# Side-chain changes in a nanobody against a bacterial toxin 47 domain-containing protein

Target, a bacterial toxin 47 domain-containing protein from Gammaproteobacteria: MYLSENSNSKIDGVINETLSGKKNFTSSTTLTSDEALAAGLKFLGAGYKEIGKPGSGVYHSADGTKEFRIDSGSIGGAHAPGVPHVHFGVKNPETGKYISNNHVPYED

Starting nanobody: QVQLQESGGGLVQAGGSLRLSCAVSGISLKKLASYWYRQAPGKQRELVAIINALGFAWYADSAKGRFTISRDNTKNTVYLQMDNLKPEDTAVYYCNADGVKPNYWGQGTQVTVSS

Backbone model:
């Protein structure tokens, strides 16, 4: 899968804002599905693992400090159709709490 | 309305390769998880691989490093590339996807690996 320089800039931007972000926020960047996949893989790095049941859509980096999650819940508010999101999280490995949790919409 | 058609099976010698296809009609596979299962004679159907809505893959331990699941959204088709096949991979292979009726299974495609 090959991505444009614009796509790579968007991906790096989402990763950087996640790493410097605080708790819950929503990115102003919307990714395509291909960009969301690429961003997730880059954020997690080598040796990432799916957490939970097969097909959960929740992934942790090898050292457990980064989380990528495909949102299966409601988006855009209760009982209303929403834009699908992915989540980029930085976690405190001792407490399991989010230092940063970035909600990033994606759309094809 | 929704239909699944597995194909690509056959007889192959150990160490060989096969590519299975699952053509789906009546529902778009885009943004849905898709699955491959297999069932050997006298055994329960077991999950082999998943490709999720975004394209991340999961594999059973027996398949890791040898099998690759993929999806082509333009053909509405899910694939299972099987490399370095072993006699233990002999089974009928079935696909499925989110949005298909509960308990619906196609006829599957037979894979037979000879030693």
């Amino acid at each position: 899968m090959y991505l444009s320089e614009n796509s790579n800039s968007k991906i790096d931007g989402v990763i950087n804002e996640t790493l410097s972000g605080k708790k819950n926020f929503t990115s102003s960047t919307t990714l395509t599905s291909d960009e969301a996949l690429a961003a997730g893989l880059k954020f997690l790095g080598a040796g990432y693992k799916e957490i939970g049941k097969p097909g959960s859509g929740v992934y942790h980096s090898a050292d457990g400090t980064k989380e990528f999650r495909i949102d299966s819940g409601s988006i855009g508010g209760a009982h209303a159709p929403g834009v699908p999101h992915v989540h980029f999280g930085v976690k405190n490995p001792e407490t399991g709490k989010y230092i940063s949790n970035n909600h990033v919409p994606y759309e094809d | 309305q929704v239909q699944l058609q597995e194909s690509g099976g056959g007889l192959v010698q150990a160490g060989g390769s096969l590519r299975l296809s699952c053509a789906v009609s009546g529902i778009s596979l885009k943004k849905l998880a898709s699955y491959w299962y297999r069932q050997a004679p006298g055994k329960q159907r077991e999950l082999v691989a998943i490709i999720n809505a975004l394209g991340f893959a999961w594999y059973a331990d027996s398949a890791k490093g040898r099998f690759t699941i993929s999806r082509d959204n333009t053909k509405n088709t899910v694939y299972l590339q099987m490399d370095n096949l072993k006699p233990e991979d002999t089974a009928v292979y079935y696909c499925n996807a989110d949005g298909v009726k509960p308990n619906y299974w196609g006829q599957g495609t037979q894979v037979t690996v000879s030693s």

The site combined a largely nonpolar patch of the target, including helical Ala36, Leu37 and Leu41 and strand residues Tyr59, Phe68 and Ile70, with loops carrying Glu50, Pro54, Tyr106 and Asp108. The starting nanobody met it mainly through CDR2 (changed here at positions 50 to 58), with CDR1 (changed at 30 to 33) near target Asp108. Numbering is sequential along each chain.

All structures and binding effects were predicted rather than measured, and may be mistaken. Each mutant was compared with the working design, the best up to that point. Changed residues always belong to the nanobody.

## 1. Positions 31, 50 and 56

The first mutant had serine in place of Lys31, methionine in place of Ile50 and isoleucine in place of Phe56. Lys31 had touched target Asp108 and Ile50 target Pro54, while Phe56 lay against target Leu37, Leu41, Tyr48, Tyr59 and Phe68.

The calculation strongly disfavored it and gave no reliable placement. Isoleucine, branched near the backbone, may have covered the patch poorly.

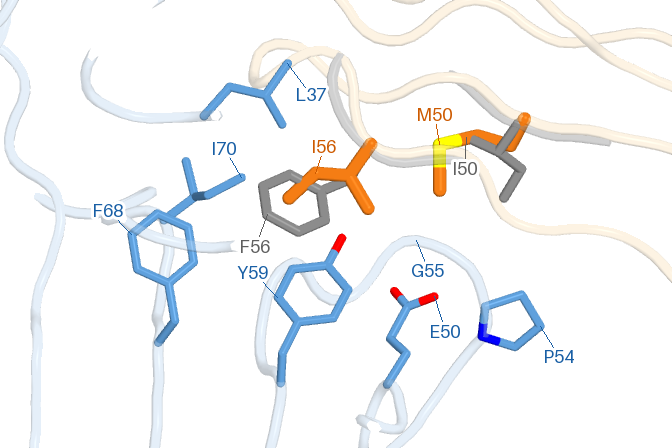
Isoleucine at 56 and methionine at 50 near target Leu37, Pro54 and Tyr59, with old side chains gray, new ones orange and target residues blue. Each close-up shows one of several predicted models, with close polar atoms joined by dashes; the text follows the consensus of the predictions, so the two can differ.

## 2. Positions 50, 54 and 56

This mutant carried arginine in place of Ile50, lysine in place of Leu54 and aspartate in place of Phe56. Ile50 and Phe56 flanked Leu54, which contacted target Ser33, Ala36, Phe68, Ile70 and Tyr106.

It was heavily disfavored, and its position was uncertain. Burying charges against nonpolar surface was probably costly, since they must shed water.

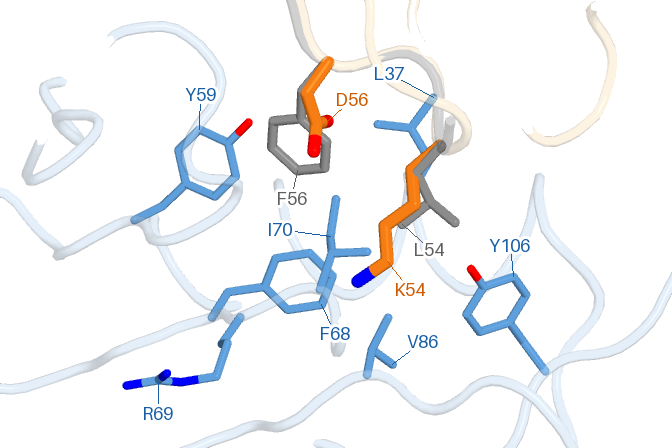
Aspartate at 56 and lysine at 54 near target Leu37, Phe68 and Ile70.

## 3. Positions 31 and 56

Arginine went in place of Lys31, beside target Asp108, and tyrosine in place of Phe56, on the nonpolar patch.

Both changes were conservative, yet the calculation disfavored the pair by a wide margin and found no dependable arrangement. Tyrosine's hydroxyl may have lacked room or a partner.

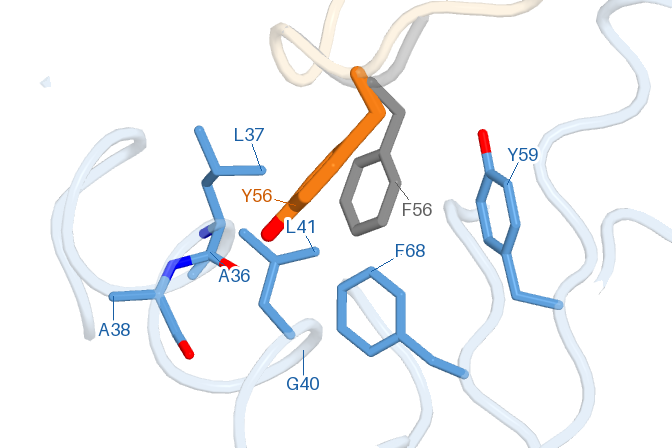
Tyrosine at 56 near target Leu37, Leu41 and Phe68.

## 4. Positions 52 and 56

Valine in place of Asn52 accompanied isoleucine in place of Phe56. Asn52 had hydrogen-bonded to target Tyr59, which Phe56 also touched.

The mutant was sharply disfavored and could not be placed with confidence. Two short, branched side chains may have left the surface around target Tyr59 underfilled.

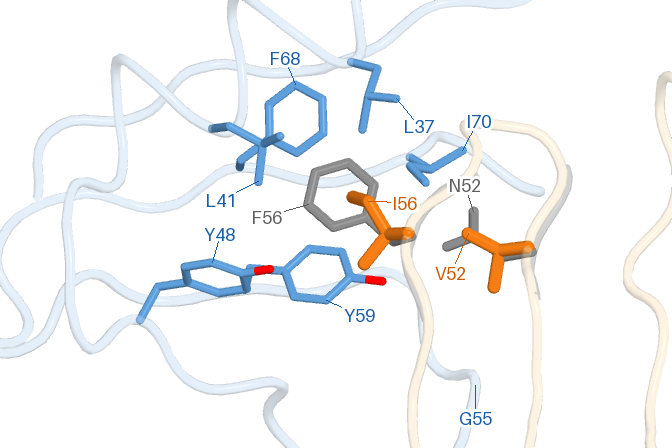
Isoleucine at 56 and valine at 52 near target Gly55, Tyr59 and Phe68.

## 5. Positions 54, 56 and 58

The changes were glycine in place of Leu54, isoleucine in place of Phe56 and phenylalanine in place of Trp58. The first two residues had covered the nonpolar patch, and Trp58 had rested on target Glu50 and Pro54.

The calculation strongly disfavored the set, leaving the complex unresolved. Every side chain shrank, which likely sacrificed buried surface.

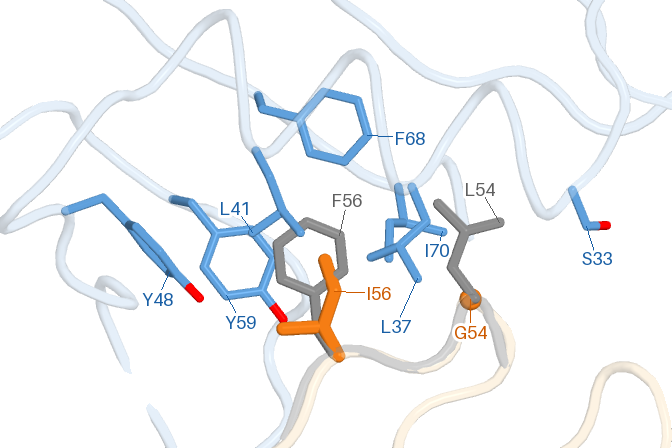
Isoleucine at 56 and glycine at 54 near target Leu37, Phe68 and Ile70.

## 6. Positions 50, 52 and 56

This mutant combined phenylalanine in place of Ile50, aspartate in place of Asn52 and tyrosine in place of Phe56. The old residues had met target Pro54, target Tyr59 and the nonpolar patch, respectively.

It was markedly disfavored, with no trustworthy binding geometry. A new charge and a hydroxyl close to the patch were plausible liabilities.

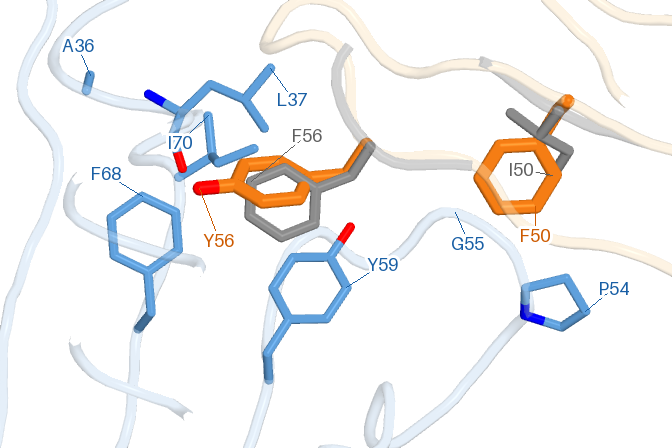
Tyrosine at 56 and phenylalanine at 50 near target Leu37, Pro54 and Tyr59.

## 7. Positions 54 and 58

Threonine was put in place of Leu54, which reached target Phe68 and Ile70, and phenylalanine in place of Trp58, next to target Glu50 and Pro54.

The calculation disfavored this pair heavily and settled on no clear placement. Shorter and more polar, threonine probably could not fill leucine's space.

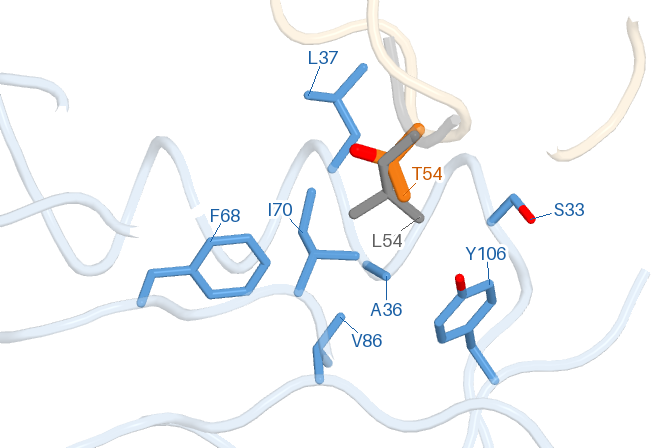
Threonine at 54 near target Ala36, Phe68, Ile70 and Tyr106.

## 8. Positions 30, 31 and 56

The mutant had arginine in place of Lys30, tyrosine in place of Lys31 and tyrosine in place of Phe56. Lys30 had only grazed target Asp108, Lys31 had lain against it, and Phe56 had occupied the patch.

It was strongly disfavored and lacked a reliable orientation. Tyrosine at 56 was again a suspect, though never tested alone.

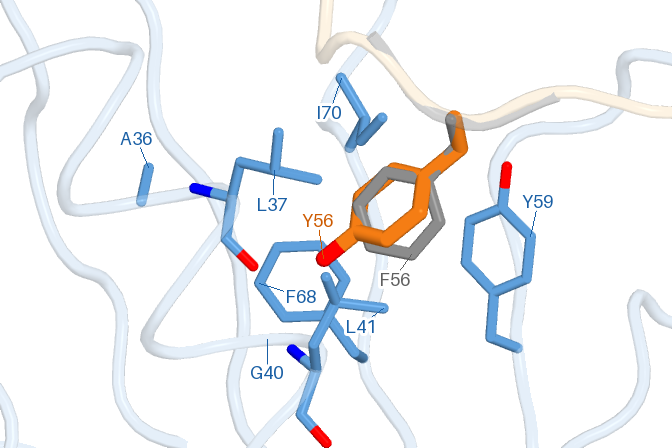
Tyrosine at 56 near target Leu37, Leu41, Tyr59 and Phe68.

## 9. Positions 31, 52 and 56

Tyrosine in place of Lys31 came with isoleucine in place of Asn52 and methionine in place of Phe56. The old residues had engaged target Asp108, target Tyr59 and the nonpolar patch, respectively.

The calculation favored this mutant, which became the working design. Tyr31 lay against target Pro84 and Tyr106, and Ile52 gave up the hydrogen bond and touched target Gly55. Met56 kept target Leu37, Leu41, Tyr48 and Tyr59, exchanging Phe68 for Ile70. Nanobody Lys30 gained a salt bridge to target Asp108, while Leu54 gained target Leu37 and lost Phe68. Flexible methionine and added nonpolar contact may have improved the fit, but their contributions could not be separated.

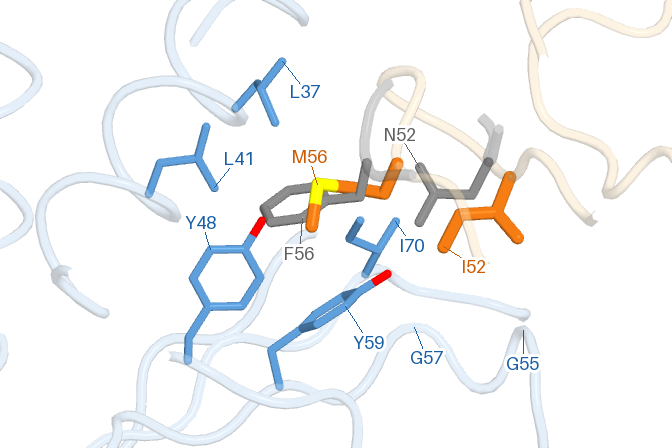
Methionine at 56 and isoleucine at 52 near target Leu37, Gly55, Tyr59 and Ile70.

## 10. Positions 31 and 54

Proline went in place of Tyr31, which touched target Pro84 and Tyr106, and glycine in place of Leu54, which spanned target Ser33, Ala36, Leu37, Ile70 and Tyr106.

The result was heavily disfavored, with an uncertain placement. Removing both side chains from target Tyr106 likely undermined that side of the interface.

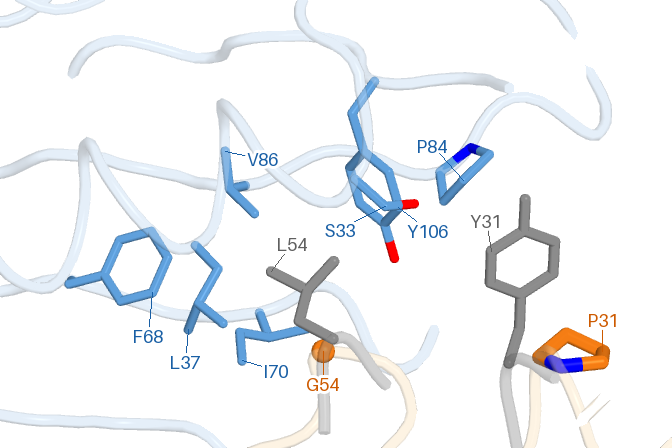
Glycine at 54 and proline at 31 near target Ile70, Pro84 and Tyr106.

## 11. Positions 31, 33 and 54

This mutant had aspartate in place of Tyr31, phenylalanine in place of Ala33 and lysine in place of Leu54. Tyr31 and Leu54 had shared target Tyr106, whereas Ala33 made no consistent contact.

The calculation sharply disfavored it and produced no credible complex. Lysine probably suited the nonpolar surface poorly, and aspartate may have been repelled by target Asp108.

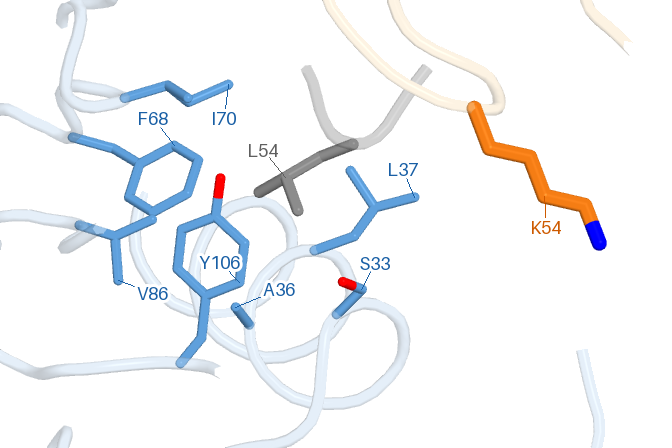
Lysine at 54 near target Leu37, Phe68, Ile70 and Tyr106.

## 12. Positions 30 and 50

Histidine in place of Lys30 was paired with tyrosine in place of Ile50. Lys30 had formed the salt bridge to target Asp108, and Ile50 had touched target Pro54 and Gly55.

The pair was strongly disfavored. His30 made only marginal contact with target Asp108. Tyr50 kept isoleucine's contacts and hydrogen-bonded to target Glu50, while nanobody Tyr35 and Leu47 reached target Gly55 and Pro54. However, Ile52 lost target Gly55, Met56 lost target Tyr48 and Trp58 lost target Pro54. This mix of gains and losses did not explain so large a drop.

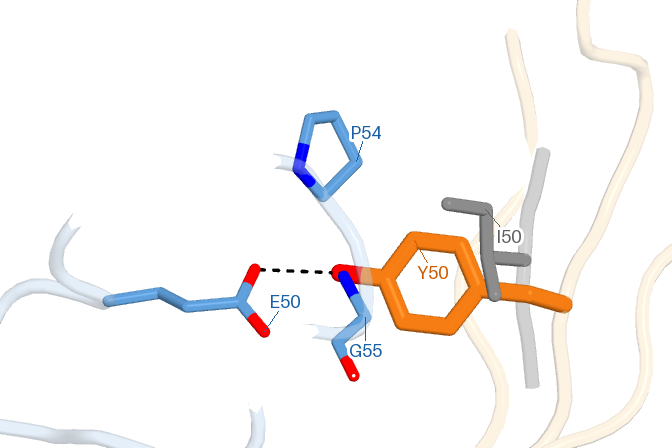
Tyrosine at 50 near target Glu50, Pro54 and Gly55.

## 13. Positions 53 and 56

Tryptophan stood in place of Ala53, which had brushed target Ile70 and Tyr106, and leucine in place of Met56, on the patch around target Leu37.

The calculation disfavored this mutant by a large margin, without a dependable placement. Tryptophan may have been too bulky, or leucine less adaptable than methionine.

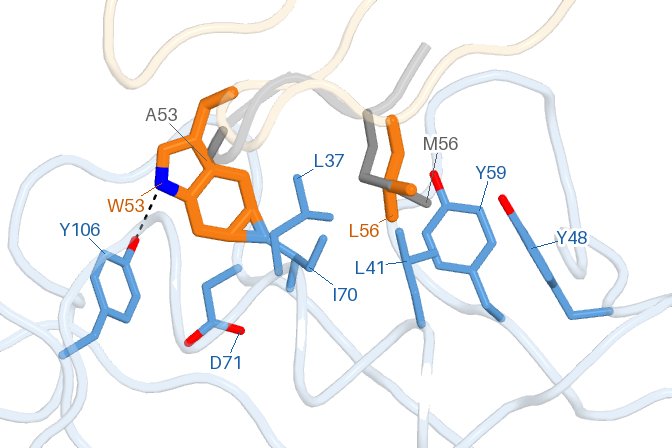
Leucine at 56 and tryptophan at 53 near target Leu37, Ile70 and Tyr106.

## 14. Positions 52 and 56

The changes were valine in place of Ile52, beside target Gly55, and arginine in place of Met56, against target Leu37 and Tyr59.

They were heavily disfavored, and the orientation remained unclear. Arginine's charge was probably ill suited to the nonpolar patch.

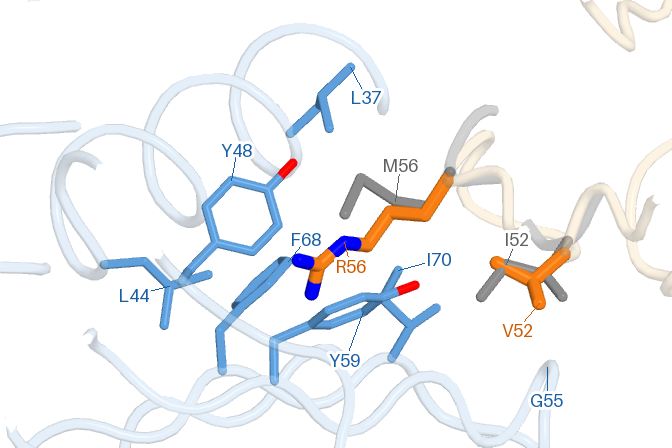
Arginine at 56 and valine at 52 near target Leu37, Gly55 and Tyr59.

## 15. Positions 50, 52 and 54

This mutant carried methionine in place of Ile50, leucine in place of Ile52 and methionine in place of Leu54. The isoleucines had lined the target's Pro54–Gly55 loop, and Leu54 the patch around target Ile70.

The calculation strongly disfavored it and could not position it reliably. All three stayed nonpolar, suggesting that shape also mattered.

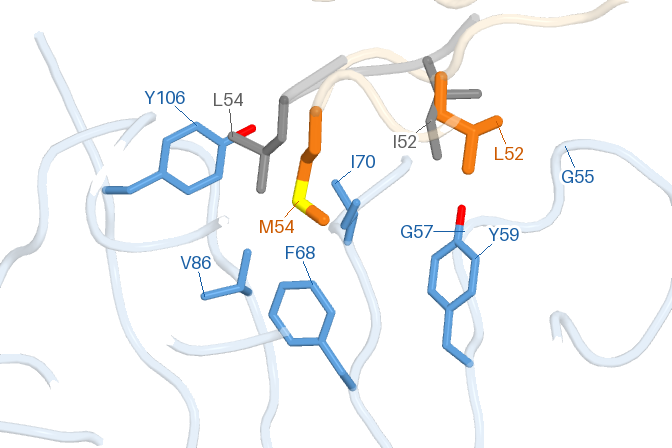
Methionine at 54 and leucine at 52 near target Gly55, Ile70 and Tyr106.

## 16. Positions 50 and 58

Tyrosine in place of Ile50 was combined with methionine in place of Trp58. Both old residues had touched target Pro54, and Ile50 also target Gly55.

This mutant was favored by the calculation and became the working design. Tyr50 hydrogen-bonded to target Glu50 and lay along Glu50, Pro54 and Gly55, while Met58 made no consistent contact. Nanobody Tyr35 and framework Leu47 joined the same loop, and Tyr31 hydrogen-bonded to the backbone of target Asp108. The Lys30 salt bridge disappeared, as did Ile52's contact with target Gly55 and Met56's with target Tyr48.

Mutant 12 also had Tyr50 and lost that bridge, so neither feature alone accounted for the opposite outcomes. Removing tryptophan may have made room for tyrosine, or His30 may have been harmful.

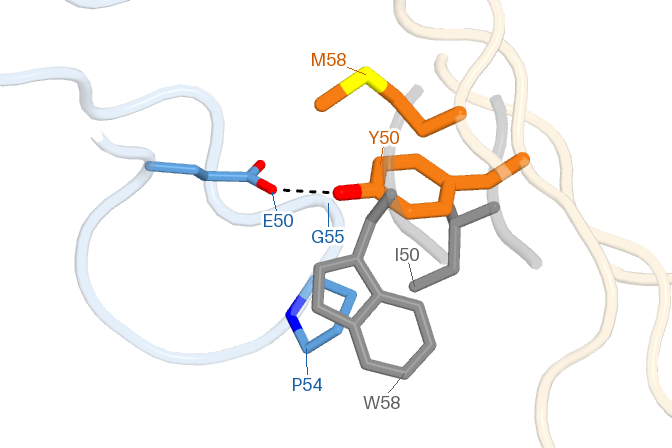
Tyrosine at 50 and methionine at 58 near target Glu50, Pro54 and Gly55.

## 17. Positions 30 and 52

Threonine went in place of Lys30, now only skimming target Asp108, and phenylalanine in place of Ile52, now against target Ile70.

The calculation markedly disfavored the pair and offered no secure placement. A ring at 52 may have crowded the interface.

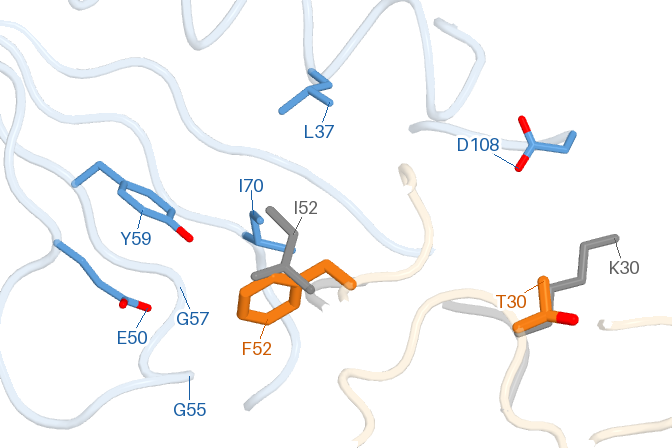
Phenylalanine at 52 and threonine at 30 near target Tyr59, Ile70 and Asp108.

## 18. Positions 31 and 52

This mutant had lysine in place of Tyr31 and valine in place of Ile52. Tyr31 had engaged target Pro84, Tyr106 and the Asp108 backbone, and Ile52 target Ile70.

It was sharply disfavored, its arrangement uncertain. Lysine lacked the flat ring, and valine may have fallen short of target Ile70.

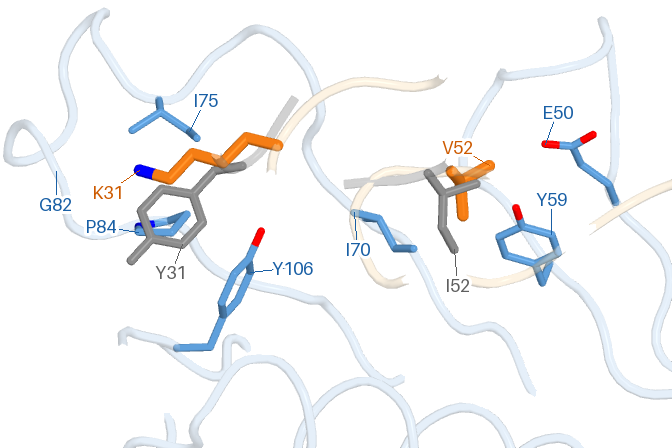
Lysine at 31 and valine at 52 near target Ile70, Pro84 and Tyr106.

## 19. Positions 31 and 54

Histidine in place of Tyr31 accompanied methionine in place of Leu54. Both old residues had touched target Tyr106, and Leu54 also reached target Ser33, Ala36, Leu37, Phe68, Ile70 and Val86.

The calculation strongly disfavored them, yielding no reliable complex. Histidine may have missed tyrosine's hydrogen bond, and methionine may have fitted less snugly.

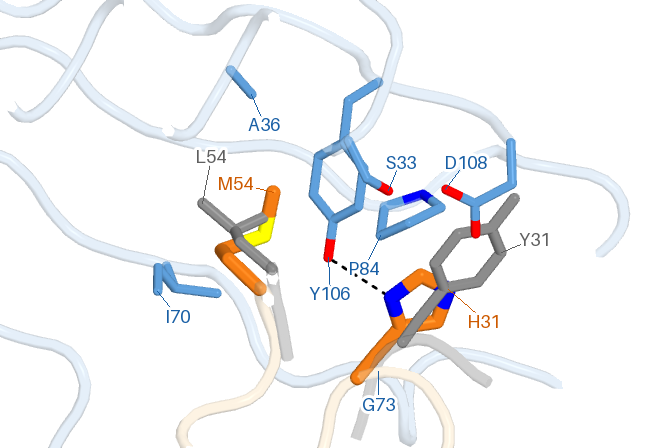
Methionine at 54 and histidine at 31 near target Ile70, Pro84 and Tyr106.

## The best design and what the target favors

Mutant 16 was best overall, strongly favored over the start and with a confidently predicted interface. It carried Tyr31, Ile52 and Met56 from mutant 9, plus Tyr50 and Met58.

Final nanobody: QVQLQESGGGLVQAGGSLRLSCAVSGISLKYLASYWYRQAPGKQRELVAYIIALGMAMYADSAKGRFTISRDNTKNTVYLQMDNLKPEDTAVYYCNADGVKPNYWGQGTQVTVSS

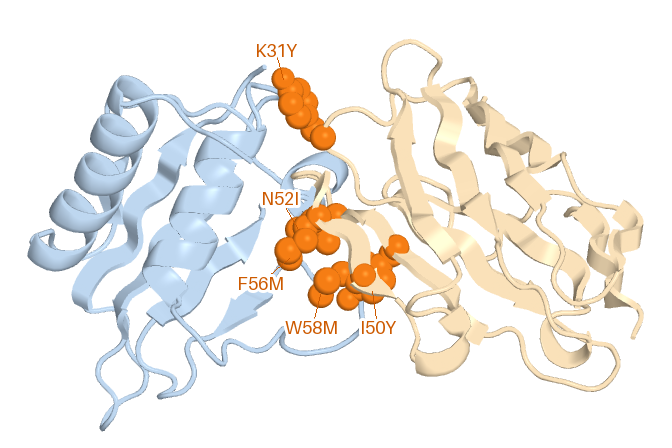
The final complex, with the target pale blue, the nanobody pale orange and side chains differing from the start as orange spheres.

The predictions favored a nonpolar CDR2 center: leucine at 54 against the target's helix and strand residues, isoleucine at 52 against target Ile70, and methionine at 56 against target Leu37. Every mutant that replaced Leu54 was disfavored. At the edges, they favored tyrosines that supplied both a ring and a hydrogen bond, one at 31 toward target Pro84, Tyr106 and Asp108, and one at 50 toward target Glu50, Pro54 and Gly55. The latter was favored only with Met58 and Lys30 present, and nanobody Tyr35 and Leu47 added contacts beside it.

The predictions argued against charges at 54 or 56, small side chains at 54, tyrosine or branched aliphatic residues at 56, and bulky rings at 52 or 53. Because every mutant combined changes, these preferences remained inferences from combinations.